Student: Which surface of this DUF2914 domain-containing protein, from a candidate division KSB1 bacterium, does the nanobody cover?

The target is: MKQLSVLALLGLALLTHSPAAAQEADSIRINRLVICTAVVDREPSGEATEFDATTPMLYCFTELDGAEGEVTHAWFQGDSLRSEVKLNKGRTGRWRTWSSKTMATEATGAWKVEVRDAAGHVLKSVHFTFGKTE

The starting binder is: EVQLVESGGGLVQPGGSLRLSCAASGSISGIGVRAWYRQAPGKGRELVAGITNDGRIFYADSVKGRFTISRDNAKNTLYLQMNSLRPEDTAVYYCAFIRQSGWDDGPRDYWGQGTLVTVSS

Folding the sequences together gives this model.
Amino acid sequence: MKQLSVLALLGLALLTHSPAAAQEADSIRINRLVICTAVVDREPSGEATEFDATTPMLYCFTELDGAEGEVTHAWFQGDSLRSEVKLNKGRTGRWRTWSSKTMATEATGAWKVEVRDAAGHVLKSVHFTFGKTE
Amino acid sequence: EVQLVESGGGLVQPGGSLRLSCAASGSISGIGVRAWYRQAPGKGRELVAGITNDGRIFYADSVKGRFTISRDNAKNTLYLQMNSLRPEDTAVYYCAFIRQSGWDDGPRDYWGQGTLVTVSS
């Protein structure tokens, strides 16, 4: 009969050298969220909430803060998702990032962009109108 | 990494035509729009025409019906056919490859050196 010997120095012998650093990571927060006609030198230009239908492109600019991670800009025309842009917050602290959308002249009406975290939670949204003059 | 080189500018009389070319070299990724901009003396740089990655074409109102943008993906070349030229079209014309997104410390949009178009009698 062969004897069975098991040495269990594994998980229970692991002392609590676990670093505490990971639990201090901030969540991602949004300092600025705007729709604009351009981003120049990493800053928004032509910010507005209403845009003429002749505007060929719009940008969604975000200034993020907190932890590194993925965020998403989800562009909606009404309730219809038109574009999803995944963006990476590349460091802890303040981080500017933006996406763009080419705007067809007939894409009039109410729009929004949702900014979502990596888990898909909506952190913040911004609304704008395309193609109407008030 | 990416270099854009424009050609085809010059002096032309009102009503004339020119064709601009923009040859791109180097690795290209992350581009959302390939476009022509222009800058007249004393004015800001303005969009003239563009093509999105999914092939949608758009023009500034001032050039619709007179200018035609096109590209040859195999040659990595962007074109602007300019017909019925007016003195108001006089400008330095720039080719630009605009990134779909941007971020801190990220690469800039790509711009060519410009080619001068002068419309004068």

Tutor: It covers several strands and their adjoining loops. The binder's CDR3 runs along the target's Trp95 to Ser100, near Arg42 and Arg91, while CDR1 and CDR2 lie by the target's Pro56, Met57 and Thr102. Numbering is sequential along each chain, with no antibody scheme. All structures and binding effects here are computed from modelled interfaces rather than measured.

Student: In the first trial, does Arg99Tyr/Gly106Tyr help or hurt?

Tutor: It hurts predicted binding badly. The binder's Arg99 only grazes the target's Ser100, while its Gly106 makes a backbone hydrogen bond to the target's Arg42. The variant has no reliable pose. Added bulk may disturb CDR3, but the starting design stays the reference.

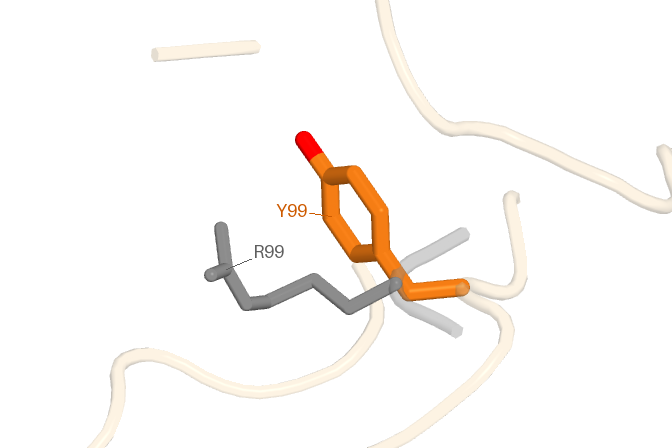
The binder's Arg99Tyr, with no target residue near enough to draw; close-ups show old side chains in gray, new ones in orange and target residues in blue. Each close-up shows one of several predicted models, with close polar atoms joined by dashes; only those that persist from model to model count as bonds in the text.

Student: True or false: Phe58Ile/Gln100Ala would favor binding.

Tutor: True, strongly so in the prediction. The binder's Ala100 keeps glutamine's backbone hydrogen bonds to the target's Ser100, which need no long side chain. Ile58 retains phenylalanine's contact with the target's Thr102 but leaves Pro56. Elsewhere, the binder's Tyr37 gains a hydrogen bond to the target's Tyr59, and its Arg56 and Arg108 lose close approaches to positive target residues. Both mutations enter the reference, with the credit undivided.

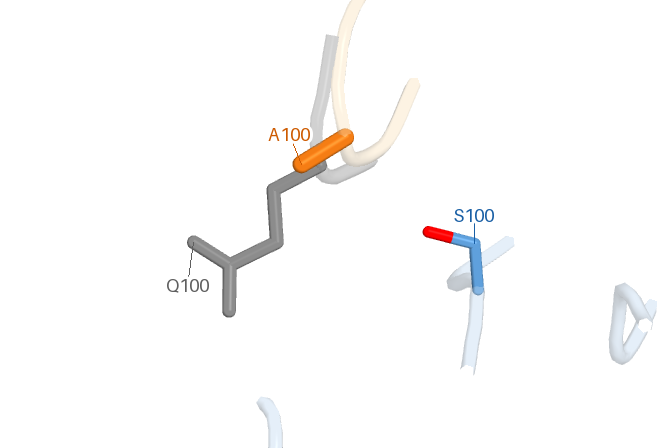
The binder's Gln100Ala beside the target's Ser100.

Student: Is it correct that Arg34Lys/Ile98Phe/Trp103Ser outperforms the reference?

Tutor: Incorrect; it is predicted to underperform by far. Binder position 34 makes no lasting contact either way, and Ser103 keeps tryptophan's contacts. But where Ile98 rests against the target's Tyr59, Phe98 only brushes it and Val39. The pose shifts, and the binder's Tyr37 loses its hydrogen bond.

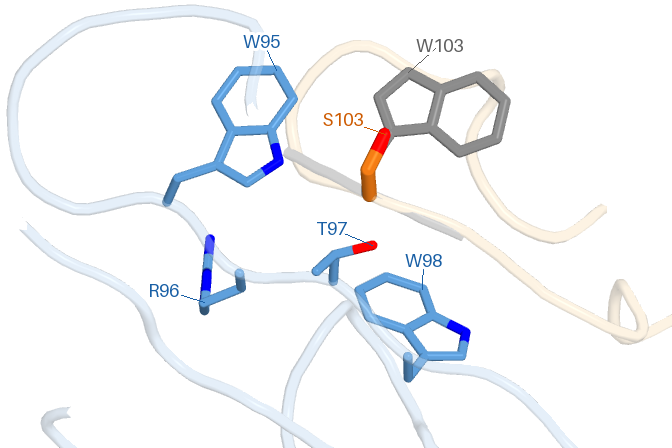
The binder's Trp103Ser by the target's Trp95, Arg96, Thr97 and Trp98.

Student: Does Arg34Lys/Trp103Ser help or hurt?

Tutor: It helps in the model, and becomes the reference. The binder's Lys34 stays off the target. Ser103, like tryptophan, touches the target's Trp95 and Thr97 and bonds to Arg42 through its backbone, so the large ring seems unnecessary. The binder's Asp105 also gains contact with that Trp95. The comparison pins the previous loss on adding Ile98Phe.

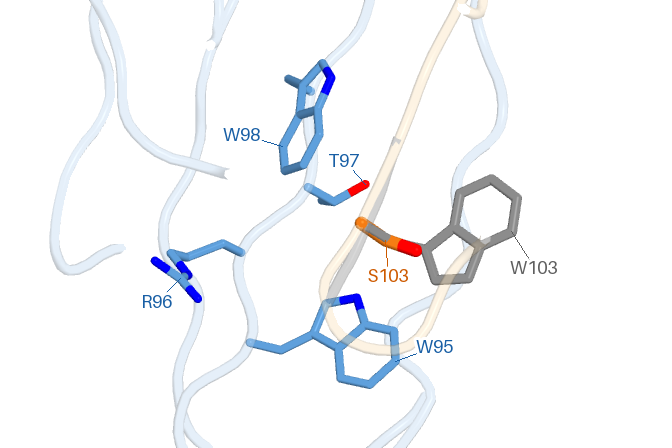
The binder's Trp103Ser against the target's Trp95 to Trp98.

Student: True or false: Gly32Val/Arg99Pro would favor binding.

Tutor: False; it is expected to disfavor binding sharply. Neither binder position has a steady contact beforehand; afterwards Val32 still has none, and Pro99 just skims the target's Ser100. Contacts are even gained elsewhere, so they don't explain the loss.

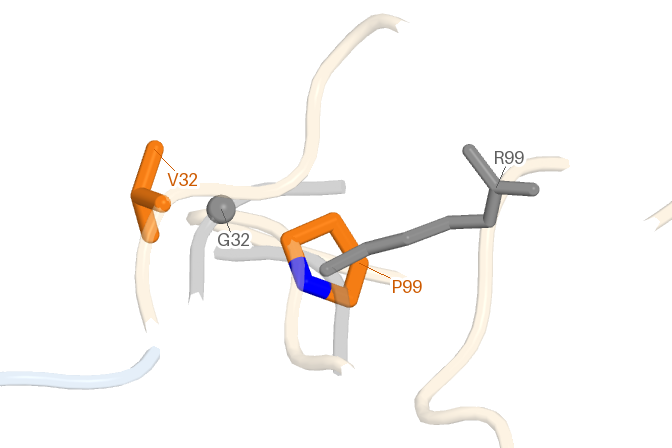
The binder's Gly32Val/Arg99Pro, with no target residue within drawing range.

Student: Does Gly32Val/Ile98Phe outperform the reference?

Tutor: No, its computed binding is far poorer. The binder's Val32 again finds no partner. Phe98 takes isoleucine's place against the target's Tyr59, and the binder's Tyr37 loses its hydrogen bond to that residue. The larger ring may fit poorly in this loop arrangement.

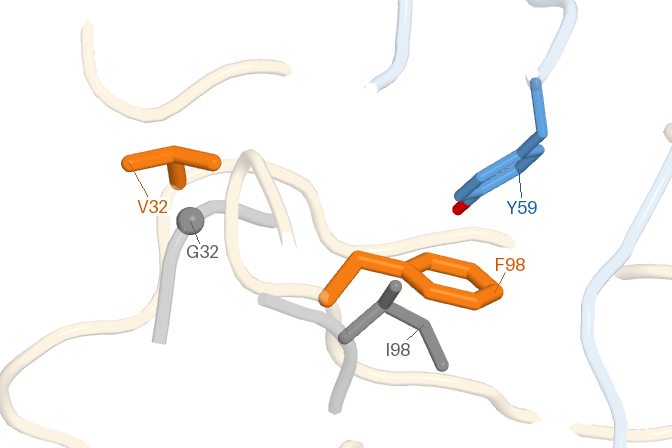
The binder's Gly32Val/Ile98Phe, with the target's Tyr59.

Student: Does Ile98Tyr/Asp104Thr/Gly106Arg help or hurt?

Tutor: It hurts greatly in the prediction, leaving no dependable pose. In the reference, the binder's Asp104 forms salt bridges with the target's Arg91 and Arg96, which neutral threonine cannot do. Arg106 would bring positive charge near the target's Arg42, and Tyr98 adds bulk by its Tyr59. Any of these could contribute.

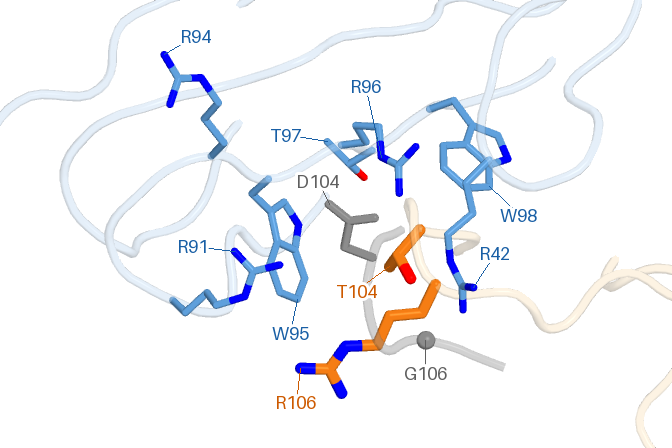
The binder's Asp104Thr/Gly106Arg, overlaid on the reference pose near the target's Arg42, Arg91 and Arg94 to Trp98.

Student: True or false: Gly102Thr/Asp104Asn/Asp105Gly would favor binding.

Tutor: False; modelled binding is much worse, again without a trustworthy pose. The binder loses both carboxylates that pair with the target's Arg91; asparagine has aspartate's shape but no charge. Thr102 also adds a branched side chain where glycine pairs with the backbone of the target's Trp98.

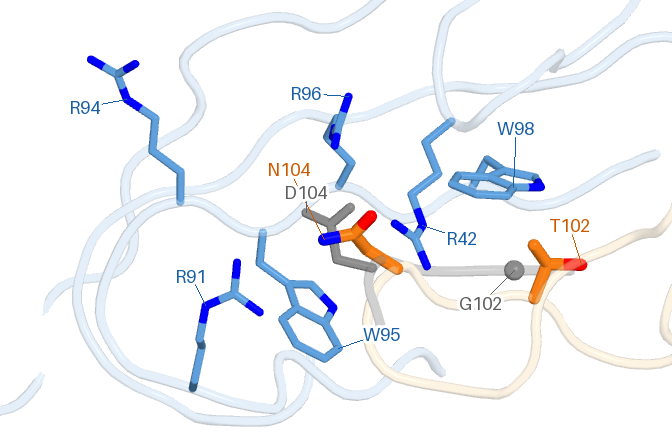
The binder's Gly102Thr/Asp104Asn among the target's Arg42, Arg91, Trp95, Arg96 and Trp98.

Student: Is it correct that Ile58Tyr/Ser103Ala/Gly106Ser outperforms the reference?

Tutor: Incorrect; it is predicted to fall far short. The binder's Tyr58 touches the target's Pro56, as Ile58 does by now, and Ser106 keeps glycine's bond to the target's Arg42. Ala103 still meets the target's Trp95 and Thr97 but loses serine's backbone bond to Arg42. The pose shifts and the binder's Tyr37 disengages, with no single mutation clearly responsible.

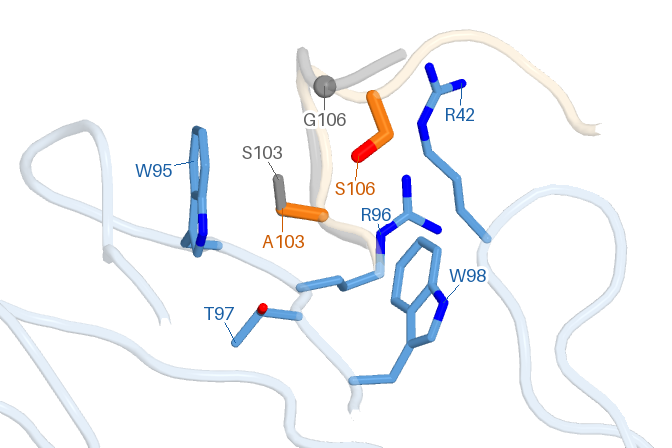
The binder's Ser103Ala/Gly106Ser beside the target's Arg42 and Trp95 to Trp98.

Student: Does Arg56Tyr/Ile98Tyr/Asp104Glu help or hurt?

Tutor: It hurts computed binding considerably. The binder's Tyr56 loses arginine's faint contact with the target's Thr102, and Tyr98 meets the target's Tyr59 more loosely than isoleucine does. Glu104 keeps the salt bridge to the target's Arg96 but loses Arg91. That suggests length matters as well as charge, though the other mutations cloud the comparison.

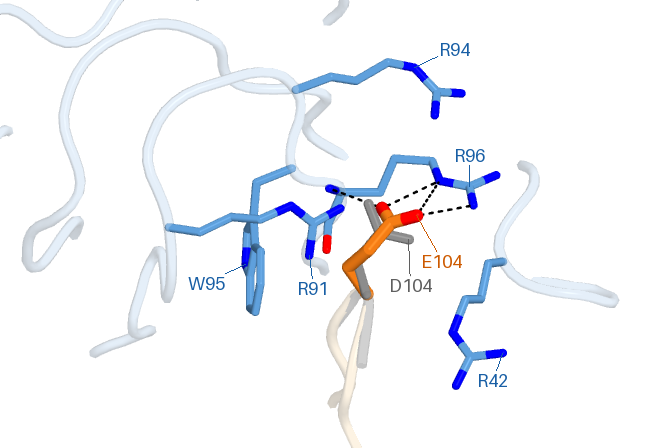
The binder's Asp104Glu near the target's Arg42, Arg91, Trp95 and Arg96.

Student: True or false: Gly32Val/Ile98Phe/Arg99Pro would favor binding.

Tutor: True by the prediction, and it becomes the reference. The pose shifts: the binder's Val32 now reaches the target's Met57, and Phe98 trades Tyr59 for the target's Val40, both hydrophobic pairings. Pro99 lightly touches the target's Tyr59. The binder's Thr52 and Arg56 settle on the target's Pro56, while its Tyr37 lets go. Omitting either Phe98 or Pro99 gives the large losses seen earlier, so proline may shape the loop to place the ring.

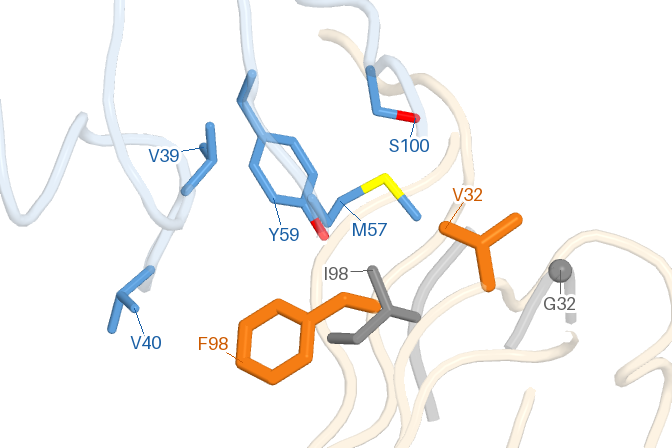
The binder's Gly32Val/Ile98Phe with the target's Val39, Val40, Met57, Tyr59 and Ser100.

Student: Does Asp104Leu/Asp109Ser outperform the reference?

Tutor: No, it is expected to do far worse, and no convincing pose emerges. Leucine cannot replace the binder's Asp104 in salt bridges to the target's Arg91 and Arg96. The binder's Asp109, despite lying near the target's like-charged Asp41, hydrogen-bonds to the backbone of that residue and Arg42; shorter serine may not reach.

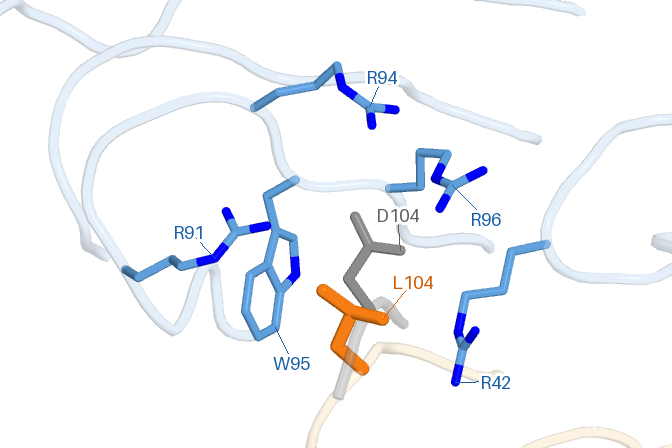
The binder's Asp104Leu facing the target's Arg42, Arg91, Trp95 and Arg96.

Student: Does Gly102Leu/Arg108Thr help or hurt?

Tutor: It hurts severely in the model, with the pose left uncertain. Leucine may crowd the spot where the binder's Gly102 makes backbone bonds to the target's Thr97 and Trp98. Threonine also cannot supply the salt bridge from the binder's Arg108 to the target's Asp41.

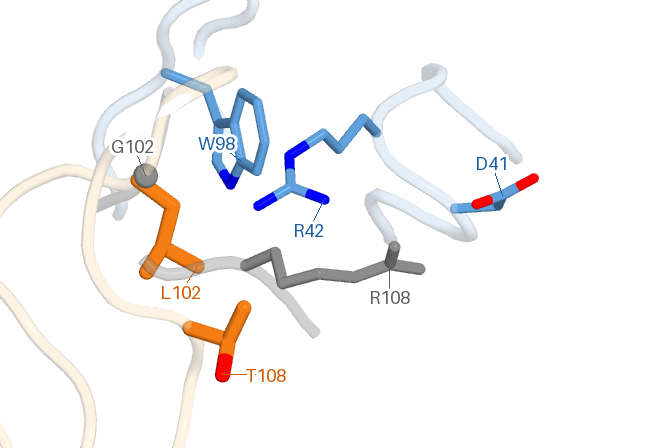
The binder's Gly102Leu/Arg108Thr with the target's Asp41, Arg42 and Trp98.

Student: True or false: Val32Phe/Phe98Tyr would favor binding.

Tutor: False; it would heavily disfavor predicted binding. The binder's Phe32 loses valine's contact with the target's Met57, and Tyr98 leaves the target's Val40 for Met57 and Tyr59. The binder's Thr52 and Arg56 come off the target's Pro56. Extra bulk and a hydroxyl may spoil a close hydrophobic fit.

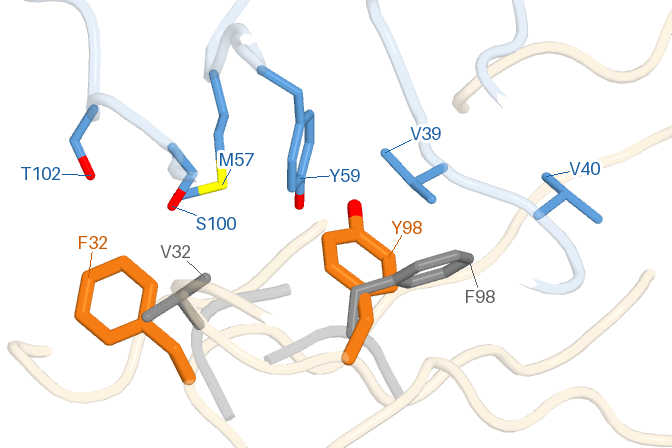
The binder's Val32Phe/Phe98Tyr around the target's Val40, Met57 and Tyr59.

Student: Is it correct that Thr52Glu/Asp54Tyr outperforms the reference?

Tutor: Incorrect; it underperforms in the prediction, though less drastically. The binder's Thr52 sits against the target's Pro56, whereas Glu52 only grazes it, perhaps because a long, charged side chain suits that nonpolar ring poorly. Tyr54, like aspartate, scarcely reaches the target's Thr102.

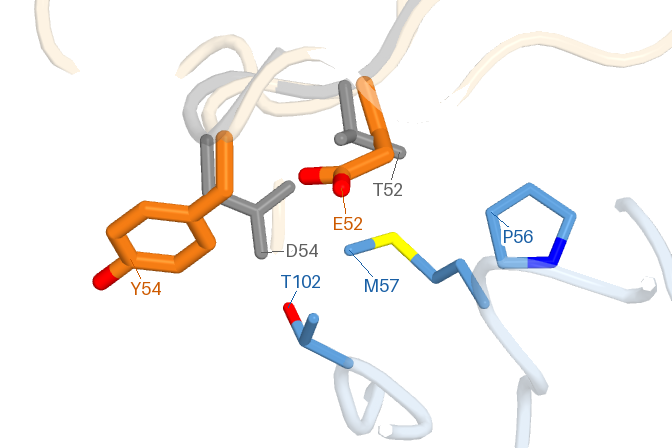
The binder's Thr52Glu/Asp54Tyr near the target's Pro56, Met57 and Thr102.

Student: Which design is best overall?

Tutor: The one carrying Gly32Val/Arg34Lys/Phe58Ile/Ile98Phe/Arg99Pro/Gln100Ala/Trp103Ser. Its interface is modelled with confidence, and its predicted binding far exceeds the starting design's.

Its sequence is: EVQLVESGGGLVQPGGSLRLSCAASGSISGIVVKAWYRQAPGKGRELVAGITNDGRIIYADSVKGRFTISRDNAKNTLYLQMNSLRPEDTAVYYCAFFPASGSDDGPRDYWGQGTLVTVSS

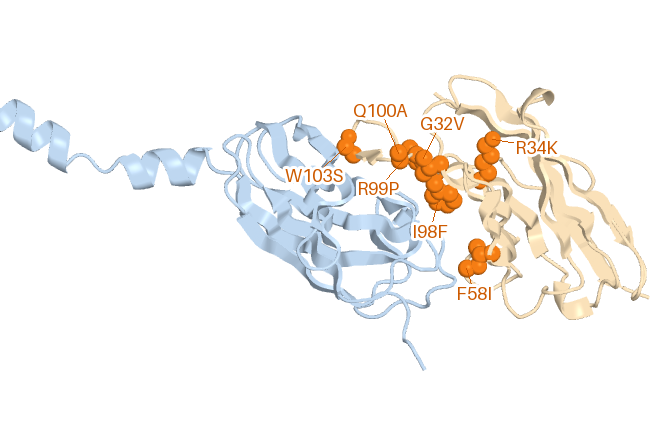
The final complex, with the target in pale blue, the binder in pale orange and side chains changed from the start as orange spheres.

Student: What does this target want from a binder?

Tutor: The predictions favor a CDR3 that pairs backbone to backbone with the target's Arg96, Trp98 and Ser100, using small residues at binder positions 100, 102 and 103, and glycine at 106. They favor the binder's Asp104 and Asp105 facing the target's Arg91 and Arg96, with its Arg108 and Asp109 engaging the target's Asp41 and Arg42.

For packing, they favor the binder's Val32 on the target's Met57, its Thr52, Arg56 and Ile58 on the target's Pro56, and its Phe98 on the target's Val40, provided Pro99 accompanies it.

Avoid replacing the binder's Asp104, enlarging its Gly102 or Gly106, or putting tyrosine at its position 98. Each such variant is predicted to bind much worse, although all carry other mutations too.